# Side-chain swaps in a minibinder against a GNAT-family N-acyltransferase

The target was a predicted GNAT-family N-acyltransferase from Alteromonadaceae.

Target sequence: MIYSIEAVRWHTARPHLEALRRTVFVLEWQLPESAEFDELDTDAHHVLVIGENKKPIATGRLTQTGELGRIAVLRGYRNMTVYKTLFSALLKLASVNNIQQVKVQSALESVEYHQTRGFKPEGPVFMEAGVPMQKMVCQLTKFDLPDVEHIH

Starting binder sequence: MEISEEDRKEERRRLYKRLSRVFDEEDIEKLMKKFGFSPGNSLEKQVEILKKLIKILSFFIRIA

This is the structural model for those sequences.
């Protein structure tokens, strides 16, 4: 399957972005809408991954401060090919917009793994949906998506 | 401290549910095999493999 990717802005792609997030975060994961939609959406960079029949199947967000998040991938498309496509586009957006550091939220139990990948903790631990989380920061040039098929 | 079989089964269930938010079941099963899973493994072994996968796969999603 060949996926295409579109860099989009909130205003032009809002219905598709909202539908994907609602399907995954609200309906499947049962998270409150207020937790998954915020004021940062308007100025953020967004991507859509497009599958067969021009169907949007995944989305992600890069904020003006370099935070990667709002990753929503439909069931049936949750594989490394889709993740590589999605993150590659987000990192390219960071590069062309002169964002030198990218930030992610990590479950506390995964902080040590992120540190082996060039991330450092930033700020306090916080709770999200009952899970302790830590914001992690990495230089853009050091970011590399894990190849889960070769990790031991 | 004694850990019951029911506690291990519940832990496995929670870990698998978290992973399913990140990867489809077919891909999770492939990864389990790559990390040493076989059908005869104990619940403890299964939980250990799932915990390793959680650490890596949460990299892809804010909440896993």
């Amino acid at each position: 399957m060949i996926y295409s990717i579109e860099a989009v802005r909130w205003h032009t792609a809002r219905p598709h972005l909202e539908a994907l997030r609602r399907t995954v975060f609200v309906l499947e994961w049962q998270l409150p809408e207020s937790a998954e939609f915020d004021e940062l959406d308007t100025d953020a960079h967004h991507v859509l991954v497009i599958g067969e029949n021009k169907k949007p199947i995944a989305t992600g967000r890069l904020t003006q401060t370099g935070e990667l998040g709002r990753i929503a991938v439909l069931r049936g498309y949750r594989n490394m090919t889709v993740y590589k496509t999605l993150f590659s586009a987000l990192l390219k957006l960071a590069s062309v917009n002169n964002i030198q550091q990218v930030k992610v939220q990590s479950a506390l139990e995964s902080v040590e793994y992120h540190q082996t990948r060039g991330f450092k903790p930033e700020g306090p631990v916080f709770m999200e949906a009952g899970v302790p989380m830590q914001k992690m920061v990495c230089q853009l040039t050091k970011f590399d998506l894990p190849d889960v098929e070769h990790i031991h | 401290m004694e850990i019951s079989e029911e506690d291990r089964k519940e832990e496995r269930r929670r870990l698998y549910k978290r992973l399913s938010r990140v990867f489809d079941e077919e891909d999770i099963e492939k990864l389990m095999k790559k990390f040493g899973f076989s059908p005869g493994n104990s619940l403890e072994k299964q939980v250990e493999i799932l915990k390793k996968l959680i650490k890596i796969l949460s990299f892809f999603i804010r909440i896993a």

All structures and outcomes below came from computational prediction, and none was measured in an experiment.

## Trial 1: R21L, V22D, F59S

In the starting binder, which served as the first template, Arg21 lay against target Trp29, Val22 against target Tyr83, and Phe59 among target His114, Phe119, Phe143, Leu145 and Pro146. The three swaps left predicted binding unchanged, and the template was kept.

The pose shifted, with Ser59 hydrogen-bonding to target Ser110. Binder Phe60 took over the contacts with target His114 and Phe119, which may have offset the missing ring.

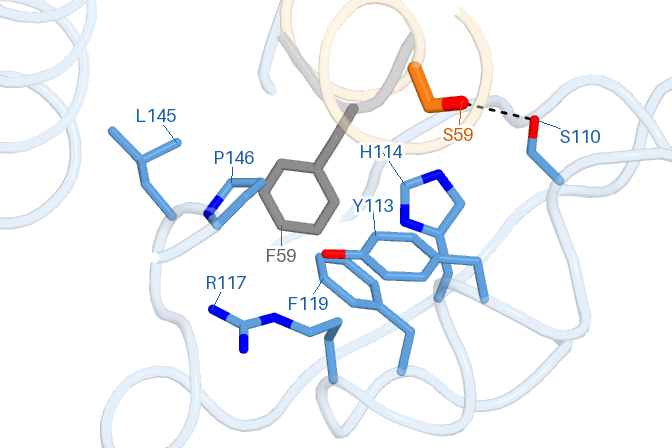
F59S, with the old side chain in gray, the new one in orange, and target residues including Ser110, His114 and Phe119 in blue. Dashes in these pictures mark polar contacts in a single prediction; the text goes by what most predictions agree on, which may be fewer bonds.

## Trial 2: V22A, D27E

Binder Val22 touched target Tyr83 and hydrogen-bonded to it through the binder backbone, while Asp27 rested against target Asn79. Predicted affinity increased, and this variant became the template.

Ala22 kept only the backbone bond. Glu27 still met target Asn79 and added a hydrogen bond to the backbone of target Met80. Its extra methylene plausibly supplied the reach, although neither swap was tested alone.

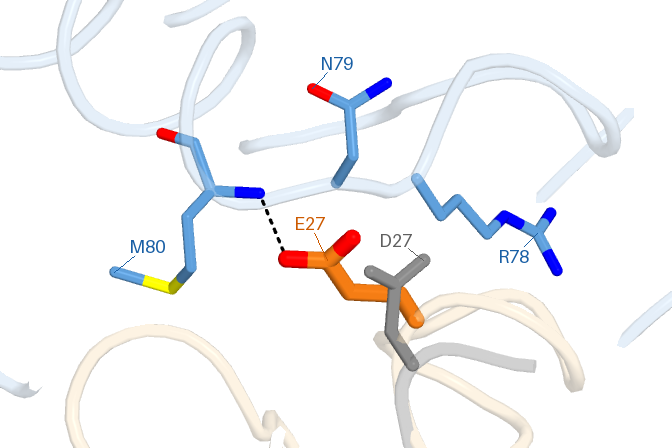
D27E beside target Arg78, Asn79 and Met80.

## Trial 3: L15W, I56V, A64H

Binder Leu15 and Ala64 had no stable partners, whereas Ile56 contacted target Tyr113, Pro146 and Ile151. The swaps were computed to be neutral and were not retained.

Val56 preserved those contacts, Trp15 grazed target Glu109, and His64 met target Leu31 and hydrogen-bonded to target Glu128. A bond at the chain's end may have been too exposed to add much.

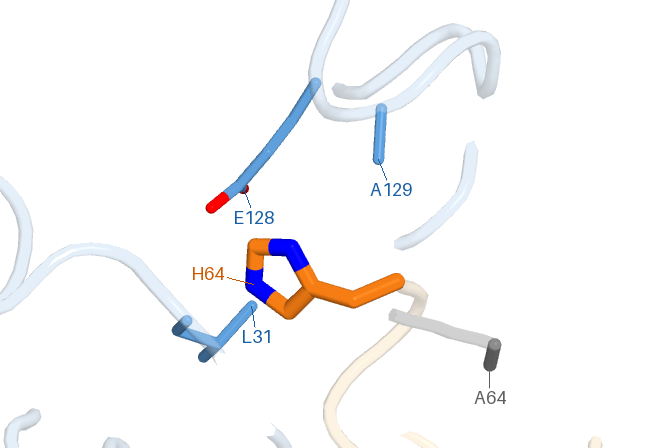
A64H near target Leu31 and Glu128, with the old binder laid onto the new pose.

## Trial 4: L31M, F35A

On binder helix 2, Leu31 leaned on target Val148 and Phe35 on target Ile151. Predicted affinity stayed about level, so the template stood.

Met31 maintained the contact with target Val148, which Ala35 only brushed. The large ring at position 35 therefore appeared dispensable, at least alongside methionine.

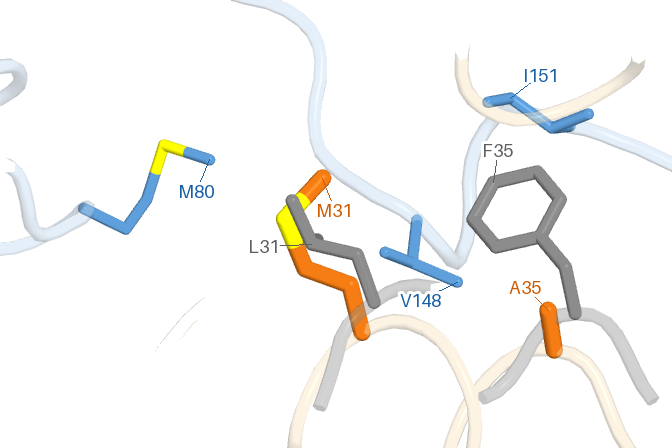
L31M and F35A with target Met80, Val148 and Ile151.

## Trial 5: A22E, F23G, L57R

The backbone of binder Ala22 bonded to target Tyr83. Binder Phe23 covered target Met80 and Tyr83, and Leu57 also met that methionine. The result was a large predicted loss, and the swaps were discarded.

Glu22 kept the backbone bond, but Gly23 scarcely reached target Arg78 and Arg57 found no lasting partner. The pose shifted, and binder Glu27 lost its hydrogen bond. Stripping hydrophobic cover from target Met80 was a likely cause.

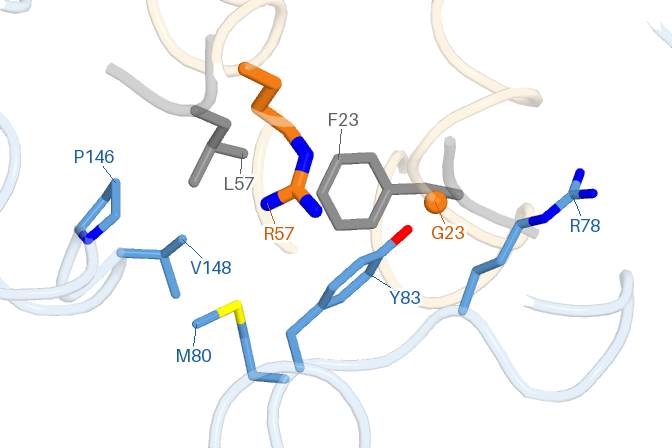
F23G and L57R around target Arg78, Met80 and Tyr83.

## Trial 6: F23V, I56L, F60W

Binder Phe23 and Phe60 shared target Met80 and Tyr83, with Phe60 extending to target Phe87, Leu145 and Pro146. Binder Ile56 touched target Tyr113, Pro146 and Ile151. Predicted binding was unchanged, as was the template.

Val23 only skimmed target Arg78, Leu56 kept target Ile151, and Trp60 held target Phe87, Leu145 and Pro146. Binder Leu31 gained contact with target Met80, perhaps compensating for the rings that had left it.

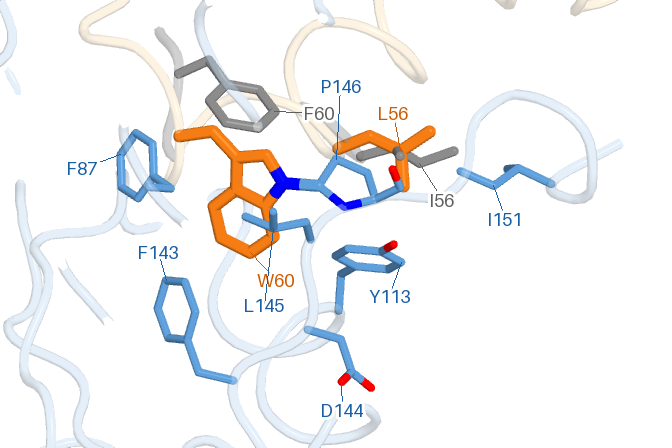
F60W and I56L with target Phe87, Tyr113, Pro146 and Ile151.

## Trial 7: F23L, D24E, L31K

Binder Phe23 sat on target Met80 and Tyr83, Asp24 hydrogen-bonded to the target backbone from Gly76 to Arg78, and Leu31 touched target Val148. This combination was expected to reduce affinity sharply and was dropped.

Glu24 reproduced the aspartate's bonds, and Lys31 reached target Met80 and formed a salt bridge with target Asp147. However, Leu23 made only glancing contacts, and binder Glu27 lost its hydrogen bond. Looser packing and a new charge beside hydrophobic target Met80 may have outweighed the bridge.

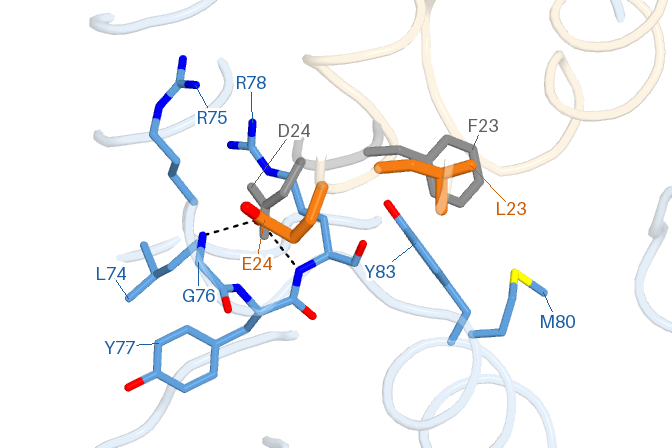
D24E and F23L beside target Gly76, Tyr77, Arg78, Met80 and Tyr83.

## Trial 8: D24E, L57Y, F59W

Binder Asp24 held the target's Gly76–Arg78 loop, Leu57 touched target Met80, and Phe59 lay among target Val104, His114, Phe119 and Phe143. Predicted affinity decreased, leaving the template in place.

Glu24 kept the loop bonds, Tyr57 added target Pro146, and Trp59 added target Leu145 and a hydrogen bond to target His114. Elsewhere, binder Glu27 lost its hydrogen bond and binder Lys55 left target Tyr113, suggesting that the bulkier residues disturbed the surrounding fit.

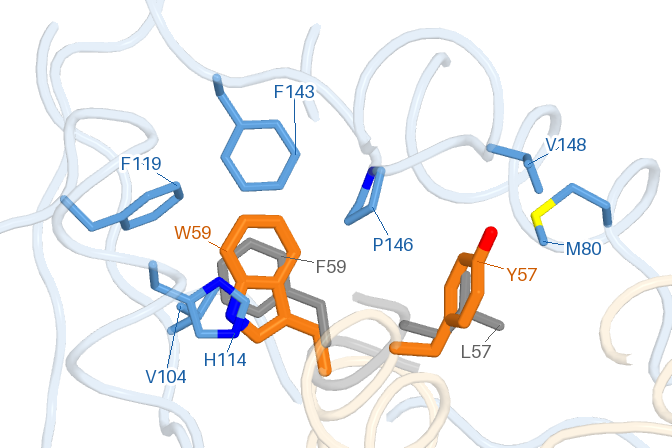
F59W and L57Y with target Met80, His114, Phe119 and Pro146.

## Trial 9: E27M, K34R

Binder Glu27 touched target Asn79 and bonded to the backbone of target Met80, while Lys34 formed a salt bridge with target Glu149. The pair was computed to be unfavorable and was not kept.

Arg34 preserved the bridge and added a bond to the same glutamate's backbone. Met27 lay against target Met80 without a hydrogen bond, making the missing carboxylate the likelier cause.

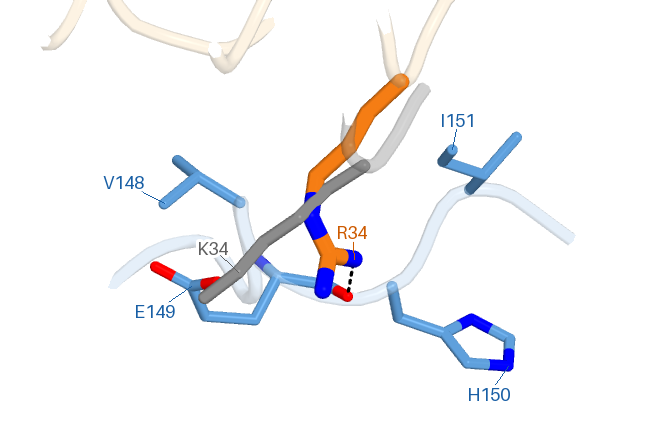
K34R near target Val148, Glu149 and His150.

## Trial 10: A22G, F60L, I63L

Binder Ala22 bonded to target Tyr83, Phe60 spanned target Met80, Tyr83, Phe87, Leu145 and Pro146, and Ile63 touched target Val131. There was no clear predicted gain or loss, and the template remained.

Gly22 kept the backbone bond, and Leu63 made only faint contact. Leu60 retained target Met80, Tyr83 and Phe87, while binder Phe59 picked up target Phe87 and Leu145. The two neighbors seemed able to share this hydrophobic surface in different ways.

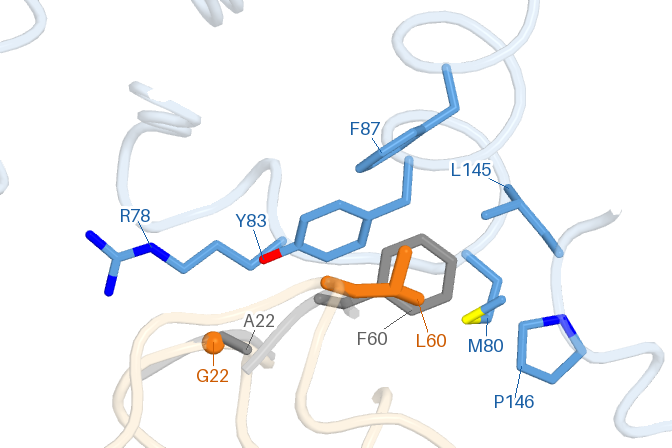
F60L and A22G with target Met80, Tyr83 and Phe87.

## Trial 11: F23D, L57V

Binder Phe23 and Leu57 both contacted target Met80, and Phe23 also met target Tyr83. Predicted binding was greatly reduced, and the variant was set aside.

The binder could not be placed reliably, so its new contacts were unknown. A carboxylate facing a hydrophobic patch would probably be costly to desolvate, and the shorter Val57 may have compounded the problem.

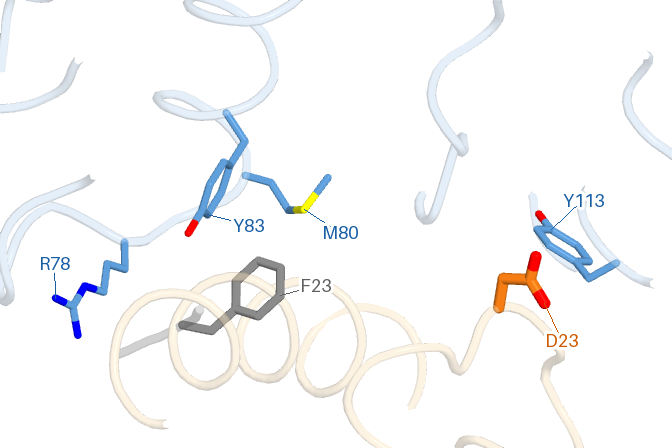
F23D near target Arg78, Met80 and Tyr83, with the variant laid onto the template's pose.

## Trial 12: K55Q, F59L, I63A

Binder Lys55 rested on target Tyr113, Phe59 on target Val104, His114, Phe119 and Phe143, and Ile63 on target Val131. Together the swaps gave a predicted gain and were carried into the template.

Gln55 stayed on target Tyr113, Leu59 settled against target Phe87, Phe143 and Pro146, and Ala63 met target Ala107 and Met133. Binder Arg62 no longer sat near the like-charged target Arg70, though it lost a salt bridge to target Glu128. Smaller side chains may have seated the binder's C-terminal end better, but no single swap could be credited.

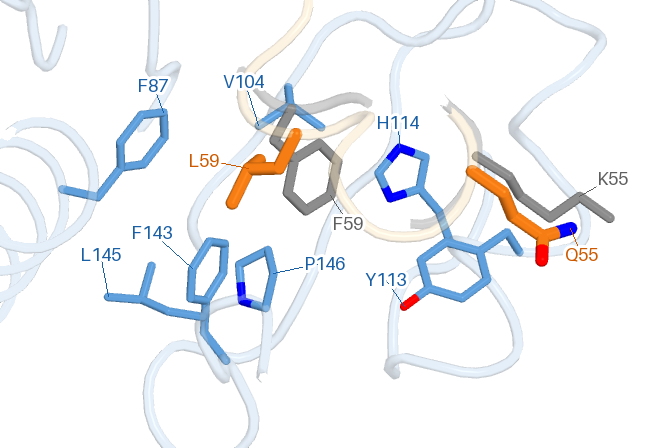
F59L and K55Q with target Phe87, Tyr113, Phe143 and Pro146.

## Trial 13: R18W, A22L

Binder Arg18 formed a salt bridge with target Glu109, and the Ala22 backbone bonded to target Tyr83. Predicted affinity decreased steeply, so neither swap was adopted.

Leu22 kept the bond and reached target Trp29, but Trp18 had no consistent partner. Losing the charge pair may have contributed, although it had also disappeared without a net penalty in the shifted pose of trial 1.

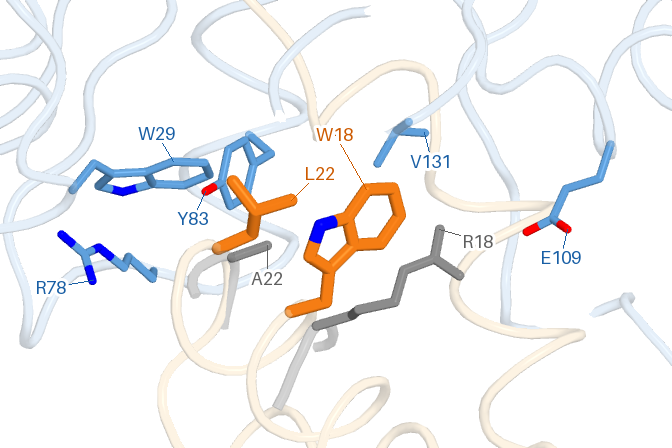
A22L and R18W with target Trp29, Tyr83 and Glu109.

## Trial 14: R18Y, Q55S

Binder Arg18 paired with target Glu109, while Gln55 lay along target Tyr113. The swaps were expected to reduce affinity, and the template was retained.

Tyr18 merely grazed target Ala107, and Ser55 hardly reached target Ser110 and Tyr113. Again an aromatic residue seemed a poor substitute for the arginine, and serine may have been too short to cover the target's tyrosine.

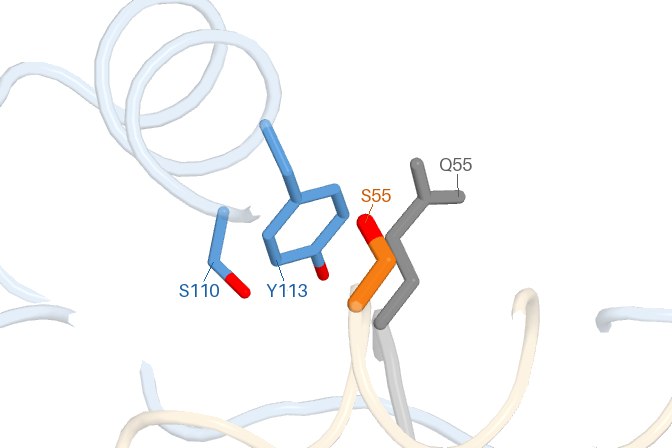
Q55S beside target Ser110 and Tyr113.

## Trial 15: R21D, A22Y

Binder Arg21 leaned on target Trp29, and Ala22 made its backbone bond to target Tyr83. With predicted binding unchanged, the swaps were not carried forward.

Both new residues touched target Trp29. Tyr22 kept the backbone bond, and the Asp21 backbone bonded to target Arg78. This tolerance of bulk at position 22 pointed toward R18W as the main liability in trial 13.

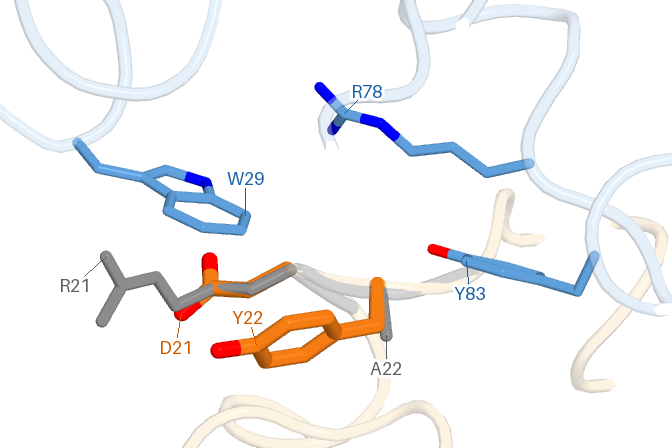
A22Y and R21D with target Trp29, Arg78 and Tyr83.

## Trial 16: R21E, K52R

Binder Arg21 contacted target Trp29, whereas Lys52 had no regular partner. The pair was computed to be neutral, and the template stayed.

Glu21 only brushed target Arg78, and Arg52 remained unengaged. This second charge reversal suggested that position 21 did not need a positive side chain.

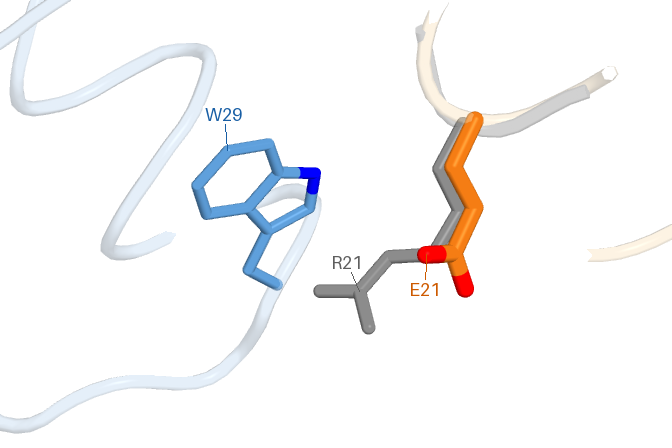
R21E next to target Trp29.

## The final design and what the target favored

The best design was the template from trial 12, carrying V22A, D27E, K55Q, F59L and I63A. Its predicted binding was greatly improved over the start, and its interface was modelled with confidence.

Final binder sequence: MEISEEDRKEERRRLYKRLSRAFDEEEIEKLMKKFGFSPGNSLEKQVEILKKLIQILSLFIRAA

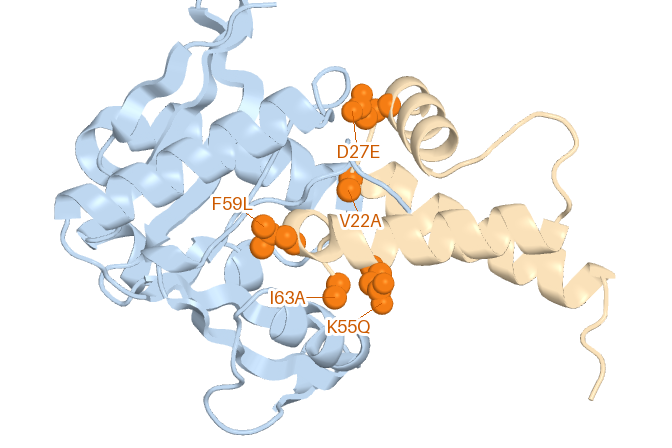
The final complex, with the target in pale blue, the binder in pale orange, and side chains that differ from the start as orange spheres.

The predictions favored hydrophobic residues at binder positions 23, 57, 59 and 60, covering target Met80, Tyr83, Phe87, Phe143 and Pro146. Leucine sufficed at 59 or 60. Around this core they favored binder Asp24 and Glu27 bonding to the target backbone, Arg18 pairing with target Glu109, Gln55 on target Tyr113, and a small residue at 63. Binder positions 21, 22, 35 and 56 were more permissive.

Because swaps always came in groups, the liabilities remained inferences. The predictions disfavored aromatics at binder position 18, lysine at 31, a longer acid at 24, removal of the carboxylate at 27, and every tested replacement of Leu57. Above all, they favored keeping Phe23: its replacement accompanied a large predicted loss in every case but one, where valine came with I56L and F60W and another hydrophobic side chain met target Met80.